Target, inorganic diphosphatase from Enterococcaceae: MKQFKVNVTIDRPIGYVDSYQNEYPINYGYVEGIIAQDNEWQDVYLLTDDIISSQVVSANIIAIIVRDDDVEDKWVATTTQTTYSKEDIKKKTNFLEQYFNSSIILLD

Starting nanobody, numbered sequentially along the chain: QLQLVESGGGLVQAGGSMRLSCAASGTISGYMLGWHRQAPGKQRELVAKILNSKSHYDDSVKGRFTISRDNTKNTVYLQMNSLKVEDTAVYYCAAGYLGPGAPVYWGQGTQVTVSS

All structures and outcomes were computed predictions, with nothing measured in a laboratory.

## Candidate 1: L51F/P100L

Binder Leu51, in CDR2, lay against target Tyr99 and Phe100, while binder Pro100, in CDR3, rested on target Asp11, Tyr28, Gly29, Tyr30 and Asp43. The prediction for L51F/P100L was a large setback. No reliable pose emerged, and neither enlargement could be blamed alone.

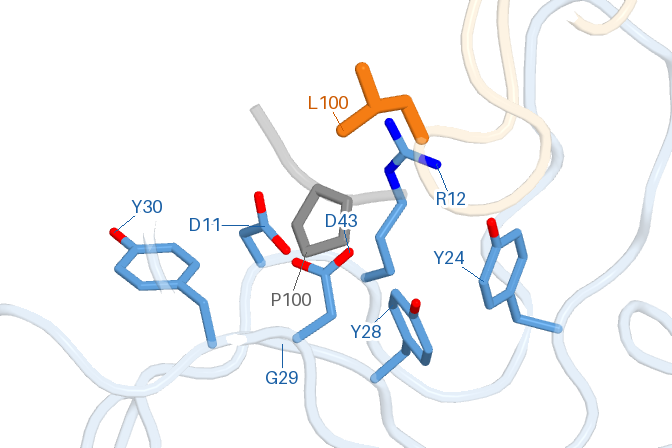
P100L overlaid on the parent's pose (old side chain gray, new orange), with target residues including Asp11, Tyr28 and Tyr30 in blue. In every panel, a dashed line is a polar contact in that particular model; the text goes by what most predictions agree on, which may be fewer bonds.

## Candidate 2: L51D

L51D put a carboxylate where leucine had met target Tyr99 and Phe100. The parent remained by far the better predicted binder. The variant could not be placed confidently; burying a charge against aromatic rings was probably costly.

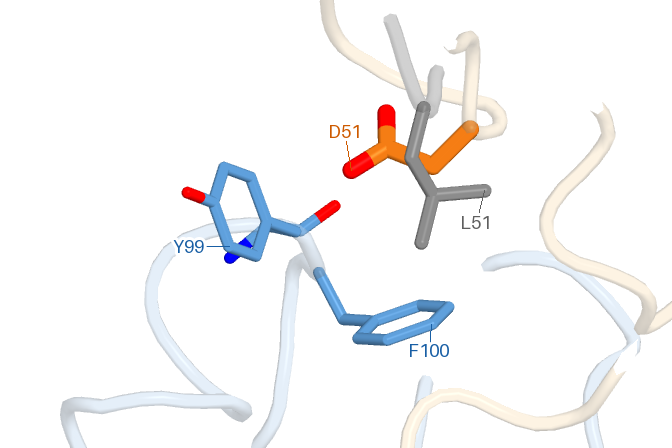
L51D beside target Tyr99 and Phe100.

## Candidate 3: N52R

Binder Asn52, in CDR2, hydrogen-bonded to target Asp69 and the backbone of target Tyr99. With N52R, predicted binding dropped. The pose was uncertain, but arginine, despite complementing aspartate's charge, may have been too long to preserve both bonds.

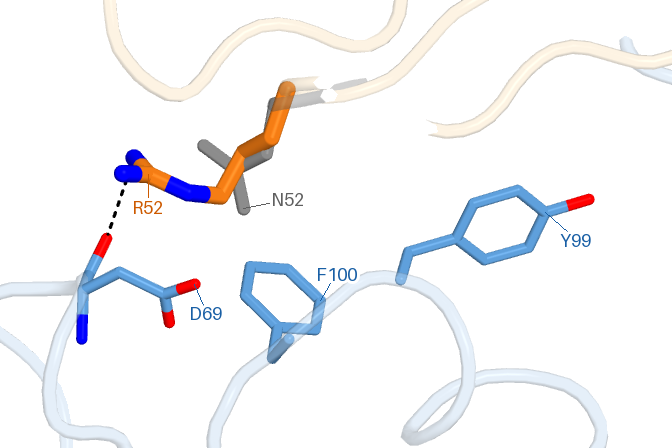
N52R near target Asp69, Tyr99 and Phe100.

## Candidate 4: L51V

L51V shortened the binder's hydrophobic contact with target Tyr99 and Phe100. The computed result was a setback, with no dependable pose. Valine branches closer to the backbone than leucine, so reach and shape seemed to matter alongside hydrophobicity.

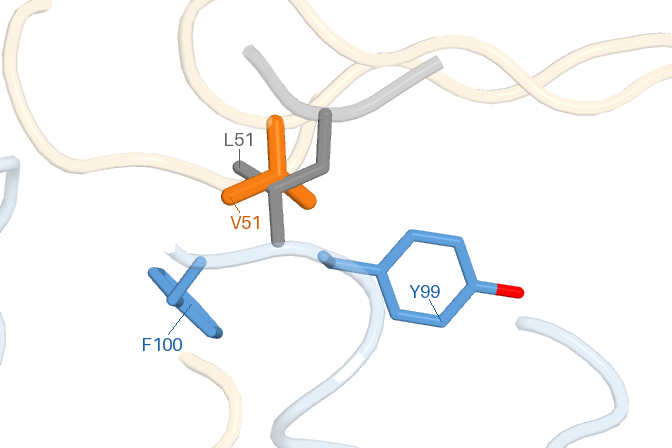
L51V beside target Tyr99 and Phe100.

## Candidate 5: P100V

P100V removed the CDR3 ring that sat on the target patch around Tyr28. The variant roughly matched the parent in predicted binding and was not carried forward.

Binder Val100 made a backbone hydrogen bond to target Arg12. Binder Leu98 gained target Leu96 and Tyr99, and binder Gly101 bonded backbone to backbone with target Ser19, while binder Val104 lost target Tyr20. Gains and losses apparently balanced.

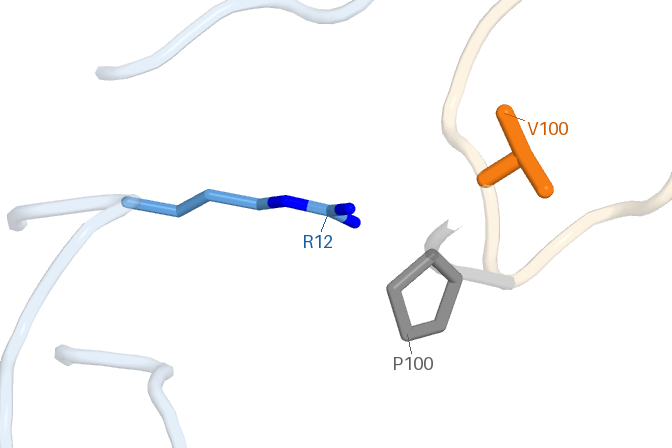
P100V near target Arg12, with the parent overlaid on the new pose.

## Candidate 6: N52I

N52I replaced the binder amide that bridged target Asp69 and Tyr99 with a branched hydrocarbon. Predicted binding fell sharply, and the pose was unresolved. Isoleucine's side chain cannot form hydrogen bonds, a likely cause.

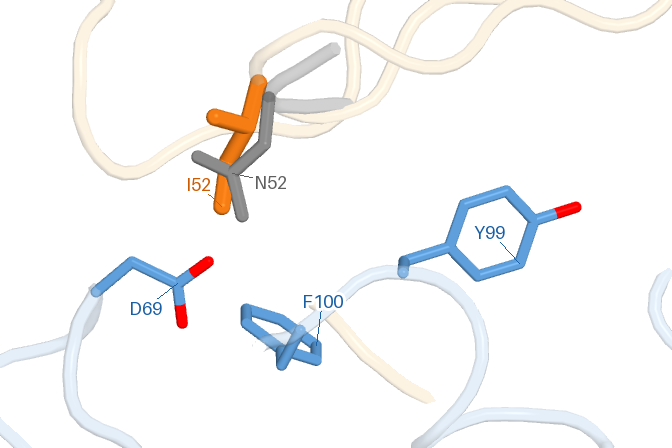
N52I overlaid on the parent's pose, near target Asp69 and Tyr99.

## Candidate 7: N52F

N52F offered target Asp69 and Tyr99 an aromatic ring in place of the same amide. This was a large predicted setback. No trustworthy pose formed, plausibly because phenylalanine added bulk while satisfying neither polar partner.

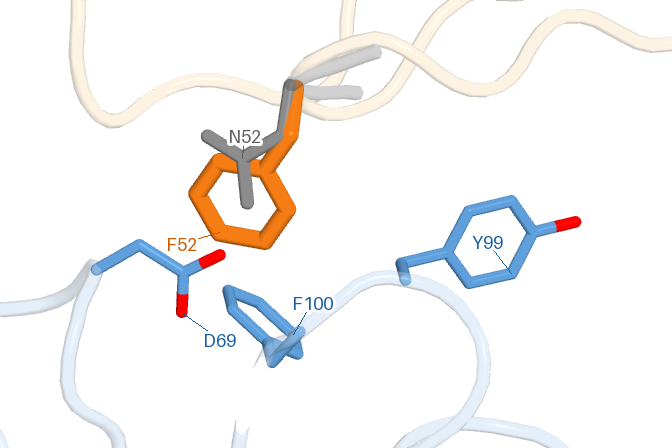
N52F overlaid on the parent's pose, near target Asp69 and Tyr99.

## Candidate 8: K49H/G96N

Binder Lys49, in CDR2, lay along target Tyr20 and hydrogen-bonded to its backbone and to target Asn22 and Tyr99. The backbone of binder Gly96, in CDR3, also bonded to Tyr20. Against K49H/G96N, the parent was much the better modelled binder. The variant had no reliable pose; histidine may have lacked lysine's reach, but the mutations were not separated.

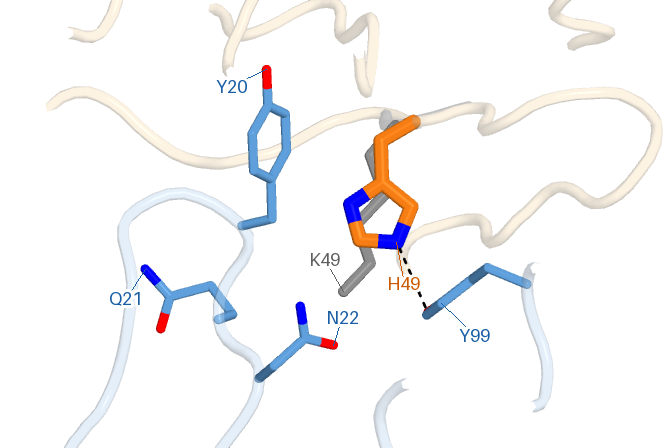
K49H among target Tyr20, Gln21, Asn22 and Tyr99.

## Candidate 9: G99P

Binder Gly99, in CDR3, hydrogen-bonded through its backbone to target Arg12. Given G99P, expected binding declined, and placement became uncertain. Proline restricts backbone angles and may have distorted the loop.

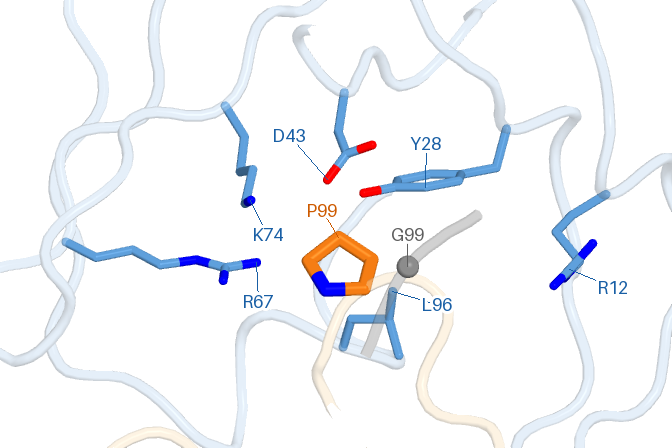
G99P near target Arg12, Tyr28 and Asp43.

## Candidate 10: L51D/G96P

L51D/G96P altered both the leucine touching target Tyr99 and Phe100 and the glycine bonded to target Tyr20. The computed verdict was a large setback, without a credible pose. L51D had fared similarly alone, so proline's contribution was unknown.

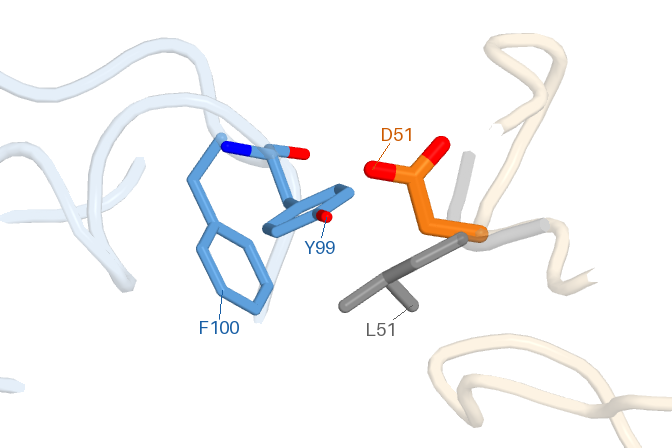
L51D overlaid on the parent's pose, beside target Tyr99 and Phe100.

## Candidate 11: M32I

Binder Met32, in CDR1, touched target Tyr20 and Tyr99, and its backbone hydrogen-bonded to Tyr20. M32I left the parent far ahead in predicted binding. No pose was well defined; a rigid, branched side chain probably fitted these rings less well than flexible methionine.

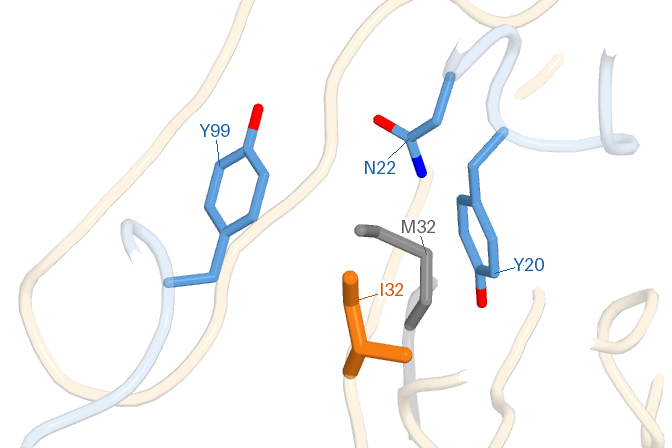
M32I among target Tyr20, Asn22 and Tyr99.

## Candidate 12: M32L

M32L tried leucine in place of that methionine against target Tyr20 and Tyr99. Modelled binding dropped steeply, again with no settled pose. Together, the two substitutions suggested a need for methionine's long, unbranched shape.

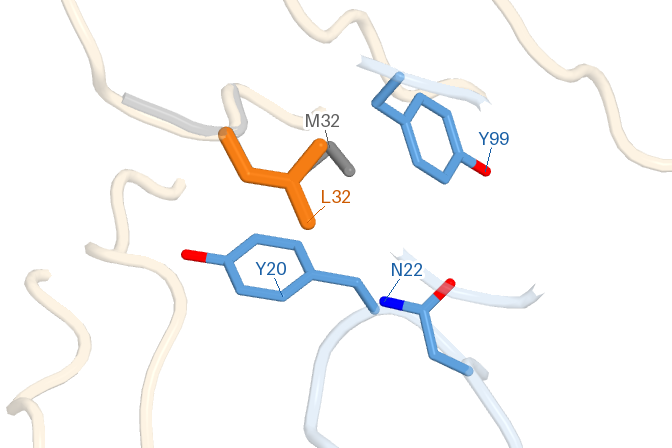
M32L overlaid on the parent's pose, among target Tyr20, Asn22 and Tyr99.

## Candidate 13: N52K/P100I

N52K/P100I replaced the amide bonded to target Asp69 and Tyr99 and the proline on the target's Tyr28 patch. The pair amounted to a predicted setback, and its pose was doubtful. Earlier single mutations pointed to the loss of binder Asn52, although this pair could not establish that.

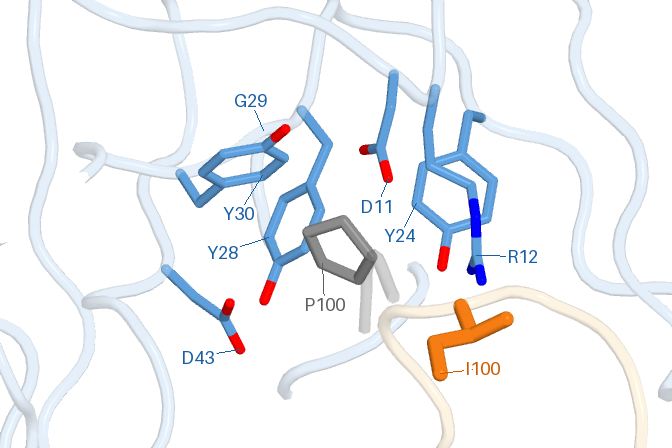
P100I overlaid on the parent's pose, near target Asp11, Tyr28 and Tyr30.

## Candidate 14: L98S/G99W

In CDR3, binder Leu98 touched target Tyr20, and binder Gly99 bonded to target Arg12. Compared with L98S/G99W, the parent was predicted to bind far better. With no reliable pose, lost hydrophobic contact and crowding by tryptophan both remained possible causes.

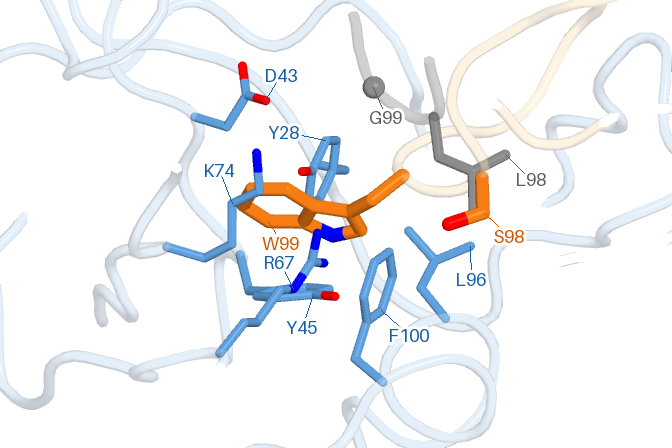
L98S/G99W overlaid on the parent's pose, near target Tyr28, Leu96 and Phe100.

## Candidate 15: G99R

G99R added a long, positive side chain where the binder's backbone met target Arg12. Predicted binding rose, and this candidate became the parent. Binder Arg99 kept the backbone bond and formed a salt bridge with target Asp38. The acidic surroundings probably outweighed any repulsion from Arg12.

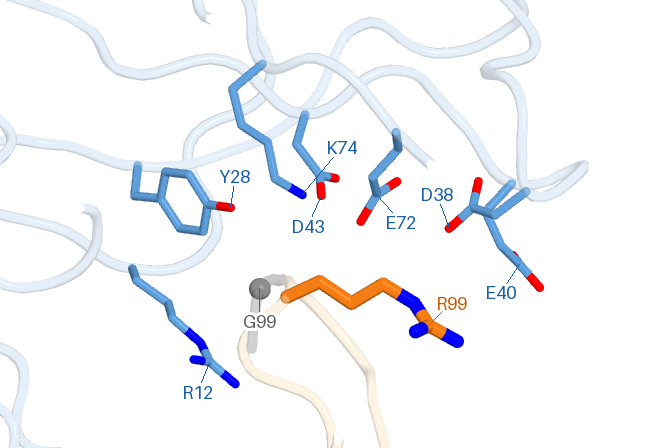
G99R among target Arg12, Asp38, Glu40 and Asp43.

## Candidate 16: K49T

In the new parent, binder Lys49 lay on target Tyr20 and hydrogen-bonded to its backbone and to target Asn22. K49T was a computed setback.

Threonine still touched Tyr20 but made neither bond, and the pose shifted. Binder Met32 and Gly96 lost their backbone bonds to Tyr20, and binder Leu46 left target Gln21. New contacts from binder Leu98 to target Tyr99 and Phe100, and from binder Arg99 to target Asp11, did not compensate. Lysine's reach seemed to hold the interface in register.

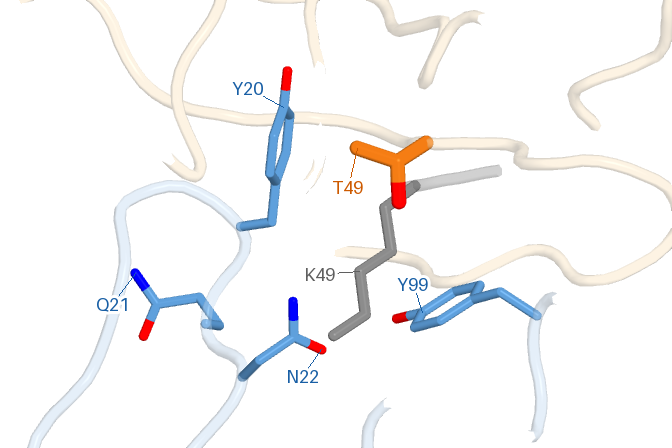
K49T among target Tyr20, Gln21, Asn22 and Tyr99.

## Candidate 17: K54V/G96M

Binder Lys54, in CDR2, rested on target Gln98 and Tyr99, while binder Gly96 offered target Tyr20 a backbone bond. K54V/G96M far outperformed the parent in predicted binding and replaced it.

Binder Val54 retained the Tyr99 contact, and binder Met96 lay against target Asp18 and Tyr20. That tyrosine gained backbone bonds from binder Gly34 and Ala94, while losing the bond from binder Met32 and contact with binder Val104. Methionine may have filled space that glycine left empty, but neither mutation was tested alone.

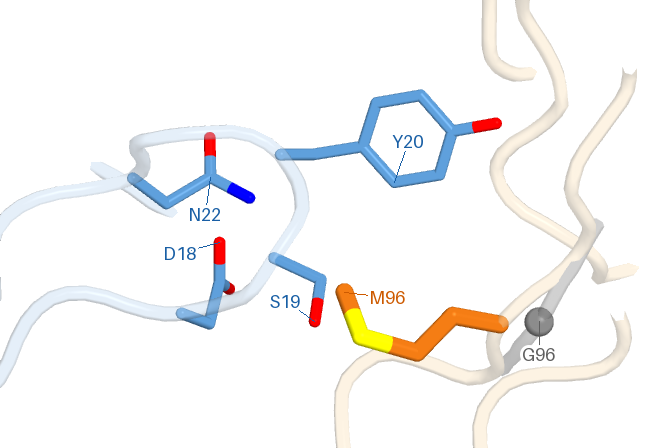
G96M beside target Asp18, Ser19, Tyr20 and Asn22.

## Candidate 18: P100A

P100A trimmed the proline resting on target Asp11, Tyr28, Gly29, Tyr30 and Asp43. Expected binding increased, making this the next parent.

Binder Ala100 only grazed target Arg12, so its own contacts did not explain the gain. Elsewhere, binder framework residue His36 gained a hydrogen bond to target Tyr20, binder Met32 reached target Asn22, and binder Leu98 moved its backbone bond from target Tyr28 to Arg12. The salt bridge to target Asp38 was lost. A small residue may have let the loop settle differently; valine had been neutral, though in a different parent.

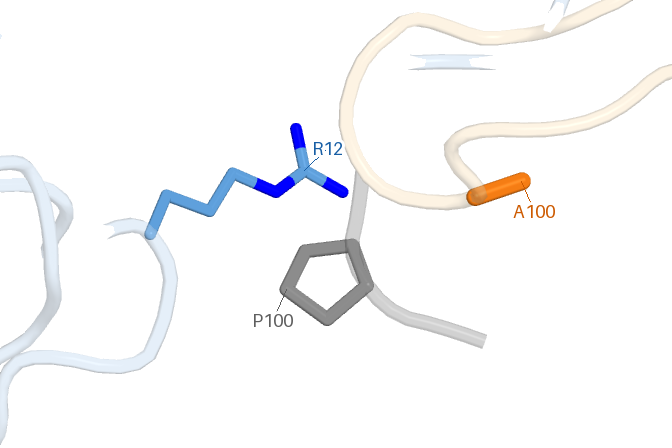
P100A near target Arg12, with the previous binder overlaid on the new pose.

## Candidate 19: M96G/P103E

In CDR3, binder Met96 touched target Asp18 and Tyr20, and binder Pro103 also met Tyr20. M96G/P103E was a large predicted setback.

Glycine recovered its backbone bond to Tyr20, as did binder Met32, but glutamate found no steady partner and binder His36 lost Tyr20 altogether. Stripping the packing around this ring was the likely cost, though each mutation's share was unknown.

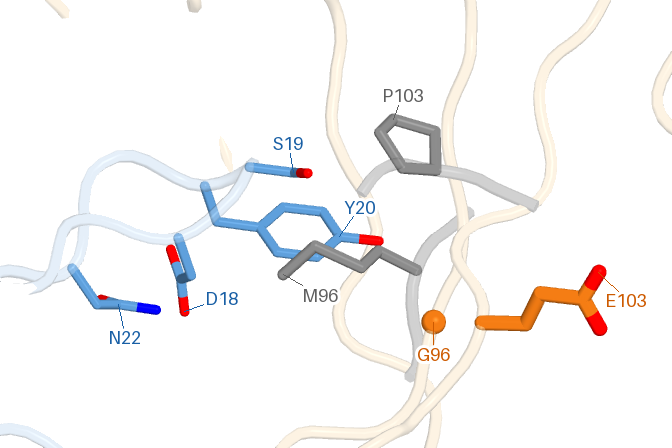
M96G/P103E near target Asp18, Ser19, Tyr20 and Asn22.

## The best design and what the predictions favored

Candidate 18, carrying K54V/G96M/G99R/P100A, was the best design, with a confidently modelled interface and far better predicted binding than the start.

Its sequence: QLQLVESGGGLVQAGGSMRLSCAASGTISGYMLGWHRQAPGKQRELVAKILNSVSHYDDSVKGRFTISRDNTKNTVYLQMNSLKVEDTAVYYCAAMYLRAGAPVYWGQGTQVTVSS

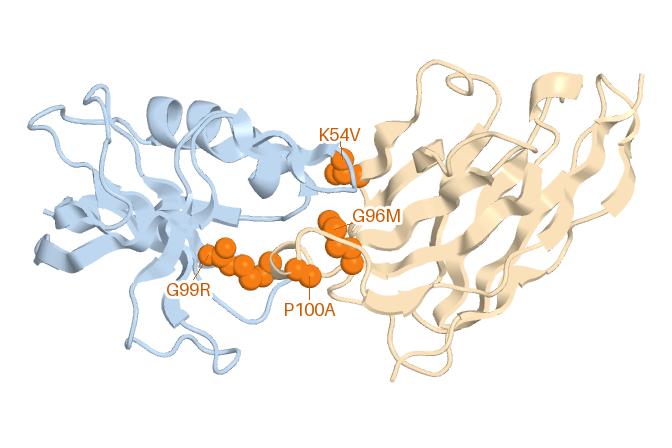
The final complex, with the target pale blue, the binder pale orange and side chains differing from the start as orange spheres.

The predictions favored enclosing target Tyr20, with packing from binder Met32, Leu46, Met96 and Pro103 and hydrogen bonds from binder His36, Lys49 and Ala94. Long, flexible side chains suited positions 32 and 49. Around target Tyr99 and Phe100, they favored leucine at binder position 51 and asparagine at 52, whose small amide also reached target Asp69. Binder Val54, His56 and Leu98 completed that patch.

In CDR3, they favored a small residue at binder position 100 and arginine at 99, which ended up paired with target Asp11 and Asp43. The binder changes to avoid were branching at 32, shortening at 49, a negative or shorter side chain at 51, hydrophobic or long basic residues at 52, proline at 99, and removing the packing at 96 and 103 together.